# Shaping a minibinder against a bacterial COQ10 START domain protein

The starting design is a 70-residue minibinder with three helices and no reliably predicted position on its target, the bacterial Coenzyme Q-binding protein COQ10 START domain-containing protein.

Target sequence: MSAFTAATTITAEPAQVYNFVADLAAWPAVVDHFVADYRLARANPVGRGAAARFQVRSPVGKPYVELDVYSAERPRELLLRIRYGRVGRNRAVCELRFVAESTGVTRVELLLETYPATRFDRLRDALCSLWLRRRVAAALERLRMVFEEPPAEPLRRATVAGLEPDKGPRFGAHAGADPALGTRWAGERLRARGARAASATVPRSQRVDG

Starting binder sequence: DEDFERALREFRRAARRLARALGMPVDEAVRRLIDGGLDGEPPEVLRAMVLVDIFADLVTELLQERERRQ

Here is the predicted structure of the unmutated complex.
């Protein structure tokens, strides 16, 4: 397990900042310095079960990452599940808190905890941890700039097909890729399979009512 | 098969963490998570709940892969 935190302070109300971050379609402008091929895995980009898939352009490769909203406590907290690594065995949890510091000022606090599946993945995470921490800190800085130094042009949104085309080039989204099934069925399976896995994996001698 | 055993250990660890945070037996804590979902629990409970969910999903995936390949 590897963990780090990052924070920024933004001149905006907590609900405004929360609404932006909770909308997974809005993320590309904030994360495109280290994320490629960002697309929604589910058409609804907001709320519990909203999901996205993307590549991380790391120093040691471009692994795919899947992310979904586990808990969305507007306007104070967003809790995200992440799966990454080869065959998607690595897991991570990202917690975002939106704390009112004063009227019109929000502190955004991010905690990322990773759970690599193998010792080589643990080593890889350790070697990339400073790099990733710097990229996440830069993402929070980009988030601050969205509110404090807003761009002249509208931010591009992600869809299940990829990024919306901008007004110049007519290409943005890639029609051939659709990872939505993976993230959607994972969430549905988790609720249904959590009961089965918990029952199957808890030894009967540990059941309290017996 | 090492991947499955590791995932199972992580699931059990998360389930015990959740049980401790809720002050109840492991079976009941996991059942409550499945039945009740998330409804404003304290942060330490929410973090334990998400860990139980992610490792339950991983265990389920690995179990299904083993069964399909036989």
């Amino acid at each position: 397990m590897s963990a780090f935190t990052a924070a920024t302070t933004i001149t905006a109300e907590p609900a405004q900042v929360y609404n932006f971050v909770a909308d997974l379609a809005a993320w590309p402008a904030v994360v495109d310095h280290f994320v490629a091929d960002y697309r929604l895995a589910r058409a609804n980009p907001v709320g519990r079960g909203a999901a996205a898939r993307f590549q991380v352009r790391s120093p040691v490769g471009k692994p795919y990452v899947e992310l979904d909203v586990y808990s969305a406590e507007r306007p104070r907290e967003l809790l995200l599940r992440i799966r990454y690594g080869r065959v998607g065995r690595n897991r991570a949890v990202c917690e975002l808190r939106f704390v009112a510091e004063s009227t019109g000022v929000t502190r955004v606090e991010l905690l990322l905890e990773t759970y690599p599946a193998t010792r080589f993945d643990r080593l890889r995470d350790a070697l990339c941890s400073l790099w990733l921490r710097r990229r996440v800190a830069a993402a929070l800085e980009r988030l601050r700039m969205v509110f404090e130094e807003p761009p002249a042009e509208p931010l591009r949104r992600a869809t299940v097909a990829g990024l919306e085309p901008d007004k110049g080039p007519r290409f943005g989204a890639h029609a051939g890729a659709d990872p939505a099934l993976g993230t959607r069925w994972a969430g549905e399976r988790l609720r249904a399979r959590g009961a089965r896995a918990a029952s199957a994996t808890v030894p009967r001698s540990q059941r309290v009512d017996g | 098969d090492e991947d499955f055993e590791r995932a199972l250990r992580e699931f059990r660890r998360a389930a015990r963490r959740l049980a401790r945070a809720l002050g109840m037996p492991v079976d009941e804590a996991v059942r409550r998570l499945i039945d009740g979902g998330l409804d404003g629990e304290p942060p330490e409970v929410l973090r334990a709940m998400v860990l139980v969910d992610i490792f339950a999903d991983l265990v389920t995936e690995l179990l299904q892969e083993r069964e399909r390949r036989q």

All structures and outcomes here are computed, and none has been confirmed by experiment. Substitutions are always in the binder, and each design is built on the running best and compared with it.

## Helix 3 and the target's strands

Design 1 makes V50A+D53E in helix 3, where neither original residue has a dependable contact to go by. What do a smaller hydrophobic side chain and a longer acid do?

Result: The pair is predicted to boost binding, and this design becomes the running best. A50 rests against target Y70 and R81. E53 lies against Y70, hydrogen-bonds to it and forms a salt bridge with R81. Glutamate's extra reach may bring these partners within range, though the two substitutions are not separated here.

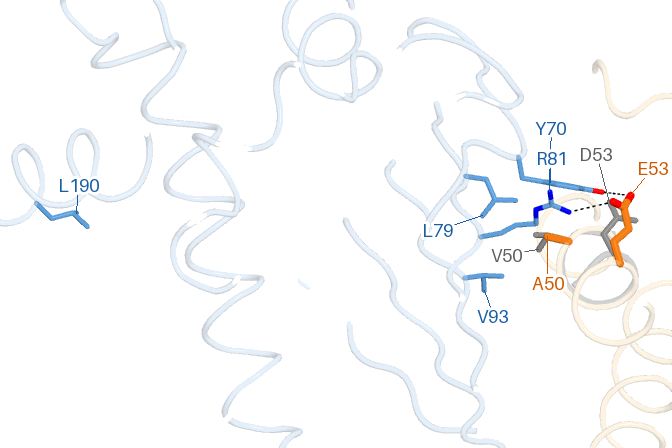
V50A+D53E near target Y70, L79, R81 and V93, with old side chains in gray, new ones in orange and target residues in blue. In every panel, a dashed line is a polar contact in that particular model; the text goes by what most predictions agree on, which may be fewer bonds.

Design 2 makes R17S+P43R+R47N. Binder R17, in helix 1, pairs with target E113 and hydrogen-bonds to Y115. In helix 3, P43 touches target E77, while R47 lies across L79, E95 and L111 and forms a salt bridge with E95. How does this redistribution of positive charge fare?

Result: Predicted affinity falls sharply, and the binder no longer has a settled position. Serine and asparagine are short and neutral, so neither can replace an arginine's salt bridge. That is a plausible cause, although the loss of the proline may also matter.

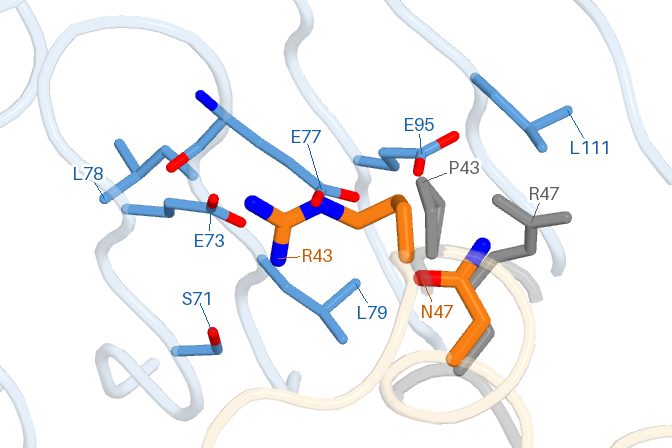
R47N and P43R near target E77, L79, E95 and L111.

Design 3 makes F55V+D57Y+E61Y, all in helix 3. F55 sits against target R91 and Y115, D57 has no consistent partner, and E61 forms salt bridges with target R83 and R91. What follows from shrinking one side chain and turning two acids into tyrosines?

Result: The design scores far below the running best and cannot be placed reliably. Tyrosine lacks the charge that suits the target's arginines, and valine offers less surface than phenylalanine. Either change could contribute.

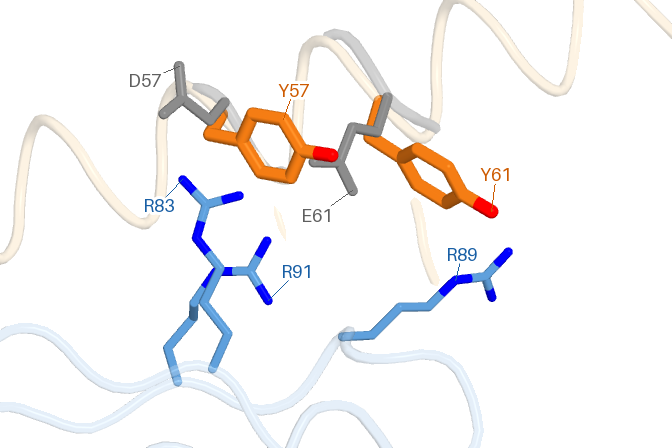
E61Y and D57Y near target R83, R89 and R91.

Design 4 makes R17E+L46R+I54V. R17 pairs with target E113 and hydrogen-bonds to Y115. In helix 3, L46 only grazes target Y70, S71, E77 and L79, and I54 nestles against R81 and R91. Which way does the prediction move?

Result: Predicted affinity is lower, so design 1 remains the running best. R46 gains salt bridges with target E73 and E77 and a hydrogen bond to S71, and V54 keeps the isoleucine's partners. However, E17 has no regular contact, binder L38 leaves target R48 and Y70, and binder R47 leaves target L111. Reversing the charge that faces E113 may help outweigh the gains.

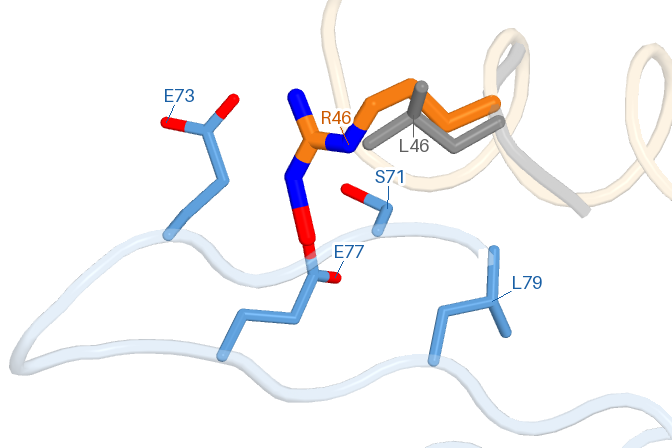
L46R near target S71, E73, E77 and L79.

## Beside target R89, R91 and Y115

Design 5 makes L58Q alone. This helix 3 leucine leans on target R89 and R91. What happens when it becomes a polar amide?

Result: Predicted affinity rises sharply, making this the running best. Q58 hydrogen-bonds to the backbone of target R89. An exposed loop backbone offers polar groups that leucine cannot satisfy, which probably explains why glutamine suits the spot. The gain belongs to this single substitution.

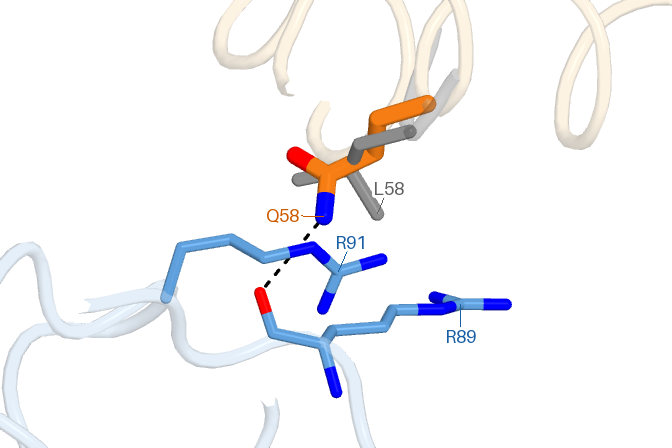
L58Q beside target R89 and R91.

Design 6 makes V26P+I34L+F55L. V26 and I34, in helix 2, make no lasting contact with the target, while F55 lies against target R91 and Y115. How does the binder fare with these three, including the loss of an aromatic ring?

Result: It scores above design 5 and takes over as the running best. L55 keeps target Y115, and P26 and L34 stay out of contact. The binder shifts, and helix 1 finds new partners: D3 touches target T118 and hydrogen-bonds to the R119 backbone, and R6 moves from target A117 to R122. Binder R17 loses its hydrogen bond to target Y115. The new seating may explain the gain, but no single substitution can be credited.

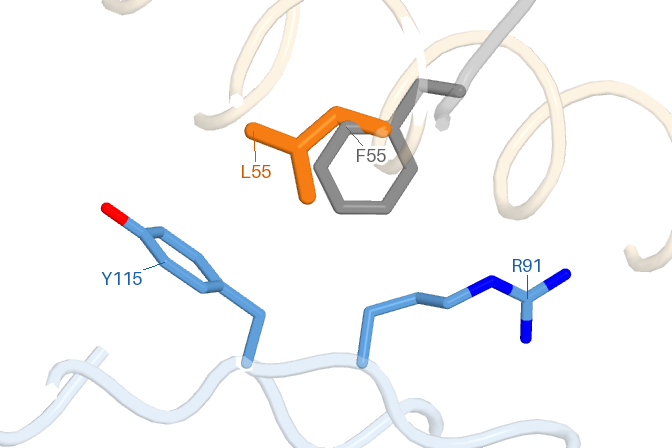
F55L beside target R91 and Y115.

## The flanks of the interface and helix 1

Design 7 makes L33V+L46Q+E61D. L33, in helix 2, brushes target Y70, and L46 lightly meets Y70, S71 and L79. E61 pairs with target R83 and R91. What is the net effect?

Result: Predicted affinity is essentially unchanged, and design 6 stays the running best. In a shifted pose, Q46 hydrogen-bonds to target S71 and E73, while D61 keeps R91 but loses R83. V33 has no regular partner, and binder M49 leaves target Y70. These gains and losses may cancel, or each may matter little.

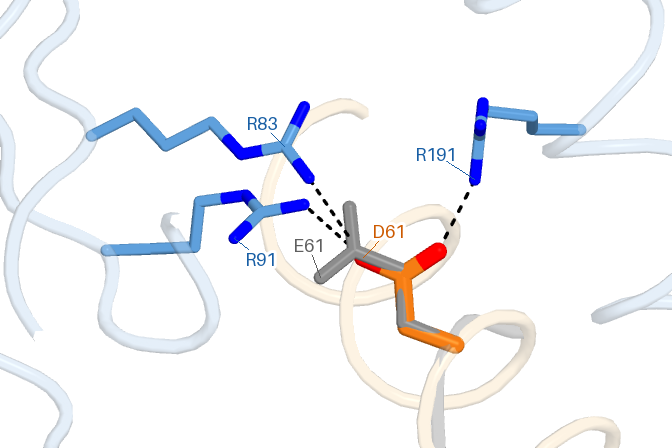
E61D near target R83 and R91.

Design 8 makes D27E+E61D. D27, in helix 2, has no regular target partner, and E61 spans target R83 and R91. Does the length of these acids matter?

Result: The design scores level with the running best and is set aside. The pose shifts, E27 makes no lasting contact, and D61 again pairs only with target R91. An acid that reaches R91 appears to be enough here.

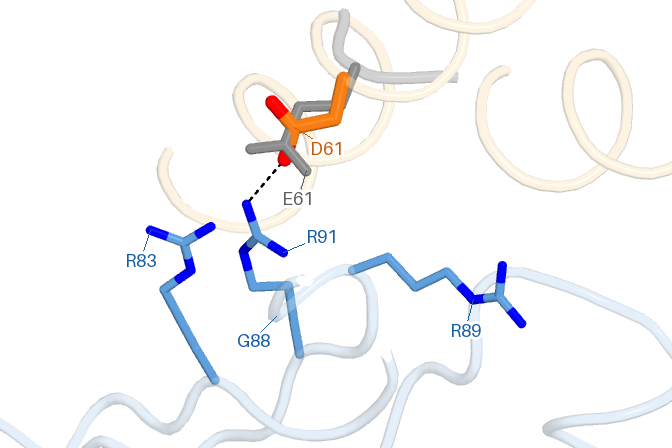
E61D with target R83, G88, R89 and R91.

Design 9 makes R6K+R17K+E53F. R6 lies against target R122 despite their like charges, and R17 pairs with target E113. E53 rests on and hydrogen-bonds to target Y70 and pairs with R81. How do two lysines and an aromatic ring compare?

Result: The combination is predicted to diminish binding greatly. K6 behaves like the arginine, but K17 loses target E113 despite keeping its charge. F53 still touches target Y70, without the hydrogen bond or the R81 salt bridge. Binder A50 gains target L79, and P43 loses E77. The missing polar interactions at 17 and 53 are the likeliest cause.

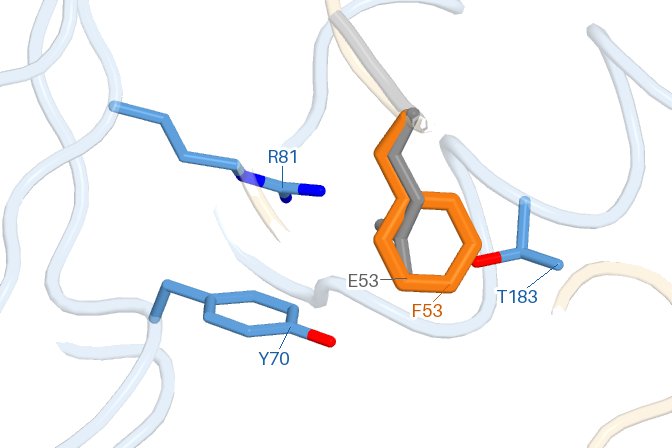
E53F near target Y70 and R81.

Design 10 makes L46Q+Q64E. L46 skims target Y70, S71 and L79, and Q64, late in helix 3, has no consistent contact. What do an added amide and an added charge bring?

Result: Predicted affinity holds steady, and neither substitution is kept. The binder shifts and Q46 again hydrogen-bonds to target S71 and E73, while E64 finds no partner. Hydrogen bonds at an exposed edge may merely replace those made with water.

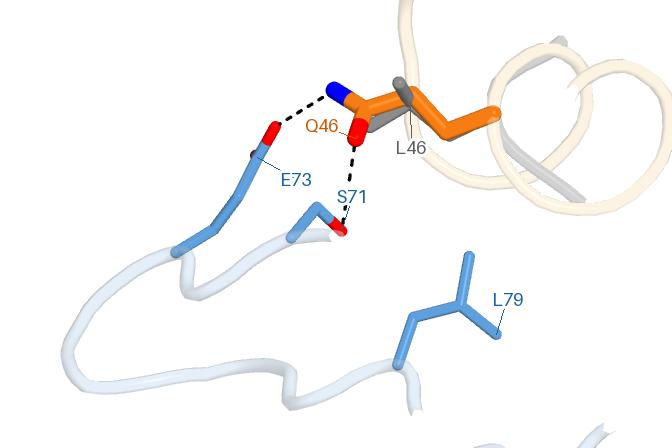
L46Q near target S71, E73 and L79.

## Around target L79 and V93

Design 11 makes A50V alone. A50 touches target Y70. What does restoring the original valine do?

Result: It scores about the same as the running best, so alanine stays. V50 reaches target Y70, L79, R81 and V93, but the pose shifts, binder M49 loses target Y70, and I54 loses A92. Extra packing in one place seems to be offset in others. This also hints that D53E drove the gain in design 1, although the surrounding sequence has since changed.

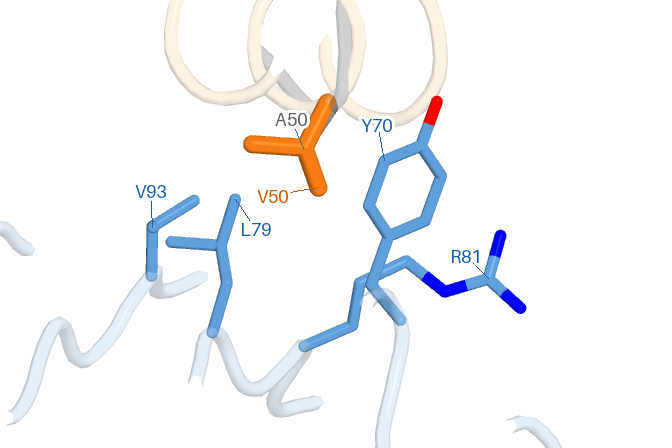
A50V among target Y70, L79, R81 and V93.

Design 12 makes R13S+R47Q. R13, in helix 1, only just reaches target M1. R47 lies on target L79 and forms salt bridges with E95 and E113. How do neutral replacements fare?

Result: Predicted affinity falls. S13 has no lasting contact. Q47 lies against target L79 and E95 and hydrogen-bonds to E95, but cannot form salt bridges. In the shifted pose, binder E2 pairs with target R119. Since R13 contributes so little contact, the lost charge at 47 is the more likely cause.

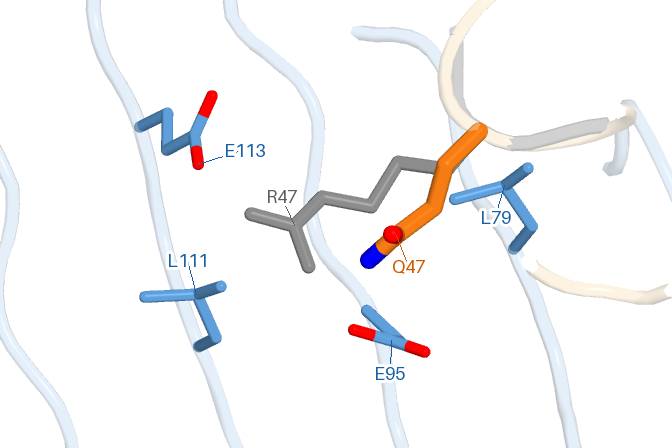
R47Q near target L79, E95, L111 and E113.

Design 13 makes I54K+L62V, both in helix 3. I54 fits against target R81, R91, A92 and V93, while L62 grazes A117. What comes of a lysine and a smaller hydrophobic residue here?

Result: The design scores far below the running best, with no dependable pose. Lysine would put a positive charge between target arginines, on a spot that takes nonpolar packing. That probably matters more than trimming L62.

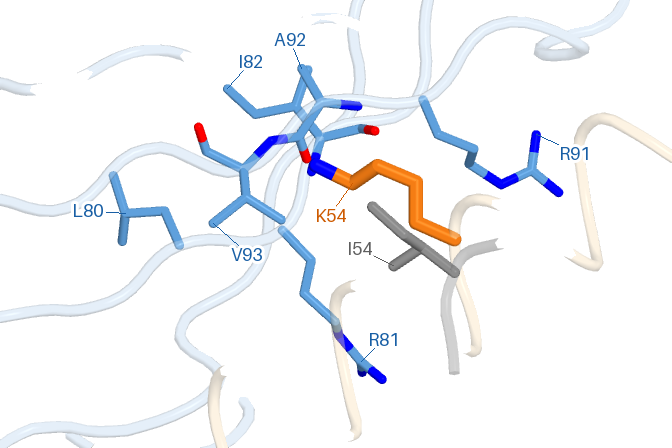
I54K near target R81, R91, A92 and V93.

## Helix 2 and its neighbors

Design 14 makes L33V+Q64E. L33 has only a glancing contact with target Y70, and Q64 has no steady partner. Does the pair alter the prediction?

Result: Predicted affinity is about the same, and the running best stands. The binder shifts, but neither new side chain engages the target, consistent with both positions being peripheral.

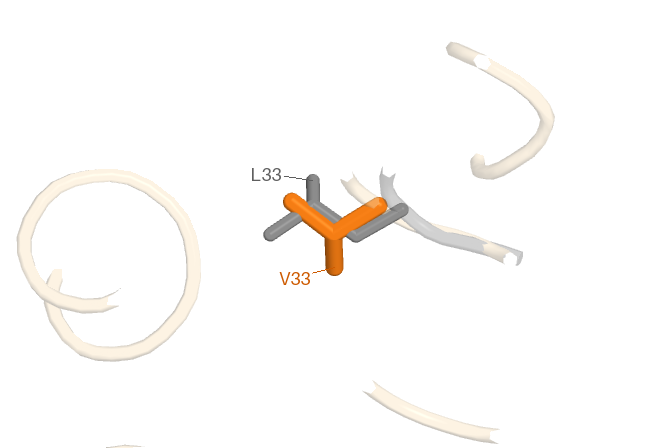
L33V, with no target residue close enough to be drawn.

Design 15 makes L33I+R47E+Q58R. L33 brushes target Y70, and R47 lies on L79 and pairs with E95 and E113. In the running best, Q58 hydrogen-bonds to the backbones of target R89 and Y115 and touches R91 and A117. What is the effect of changing these charges?

Result: Predicted affinity is much lower, and the binder's position becomes uncertain. E47 would face target acids and R58 would sit by target arginines, so repulsion is plausible at both sites. Their shares cannot be separated.

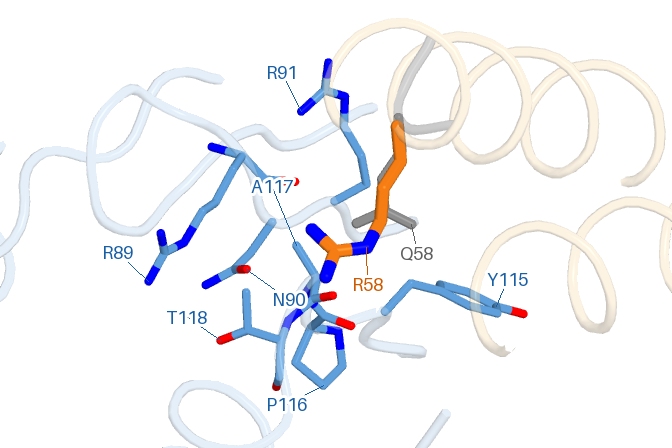
Q58R near target R89, R91, Y115 and A117.

Design 16 makes D27E alone, at a helix 2 position with no consistent target contact. What does the longer acid do by itself?

Result: It scores on a par with the running best and is not kept. The pose shifts, but E27 still has no partner. This supports reading E61D as roughly neutral in design 8.

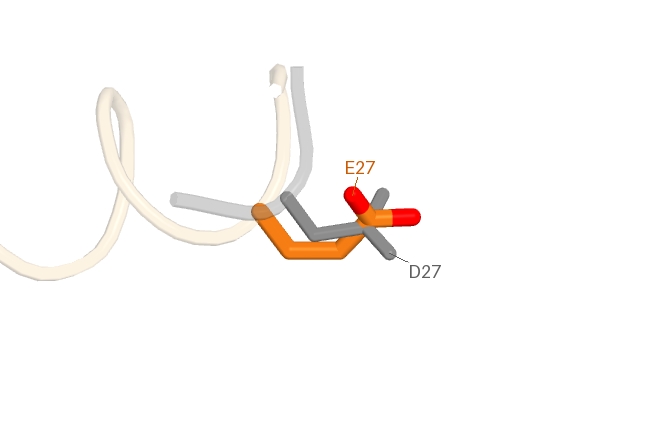
D27E, with no target residue near enough to be shown.

## What the target wants from a binder

Design 6 is the best overall, carrying V26P+I34L+V50A+D53E+F55L+L58Q. Its predicted affinity is far higher than that of the starting design, and its interface is modelled with confidence.

Final binder sequence: DEDFERALREFRRAARRLARALGMPPDEAVRRLLDGGLDGEPPEVLRAMALVEILADQVTELLQERERRQ

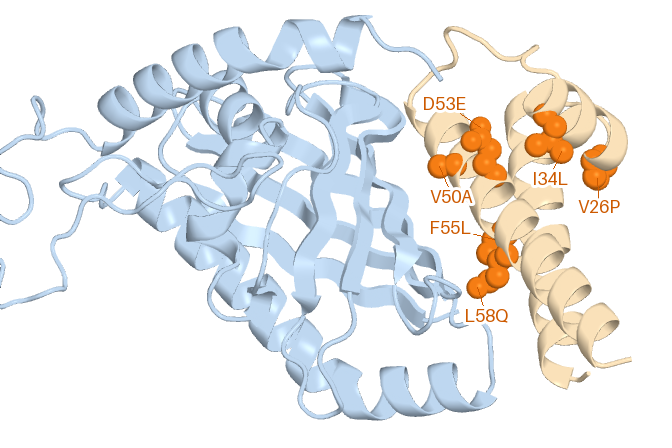
The final complex, with the target in pale blue, the binder in pale orange and side chains that differ from the start as orange spheres.

The predictions favor a binder whose helix 3 lies across the target's strands and matches their charges. That means arginine at binder position 47 for target E95 and E113, glutamate at 53 for Y70 and R81, and either acid at 61 for R91. The best-isolated preference is for glutamine over leucine at 58, where it hydrogen-bonds to the target's backbone.

Between these polar anchors, the modelled interface uses nonpolar side chains. Binder M49 and alanine or valine at 50 cover target Y70, L51 meets V93 and Y115, I54 sits by A92 and V93, and L55 rests on Y115. P43 touches target E77. Helix 1 adds R17, paired with target E113, while D3, R6 and E10 meet target T118, R119, R122, M1 and Y115.

Binder positions 27, 33, 46 and 64 tolerate mild changes without a predicted gain. The predictions disfavor designs that replace the arginines at 17 or 47, remove the acid at 53 or 61, or put positive charge at 54 or 58, although each of these warnings comes from substitutions made in combination.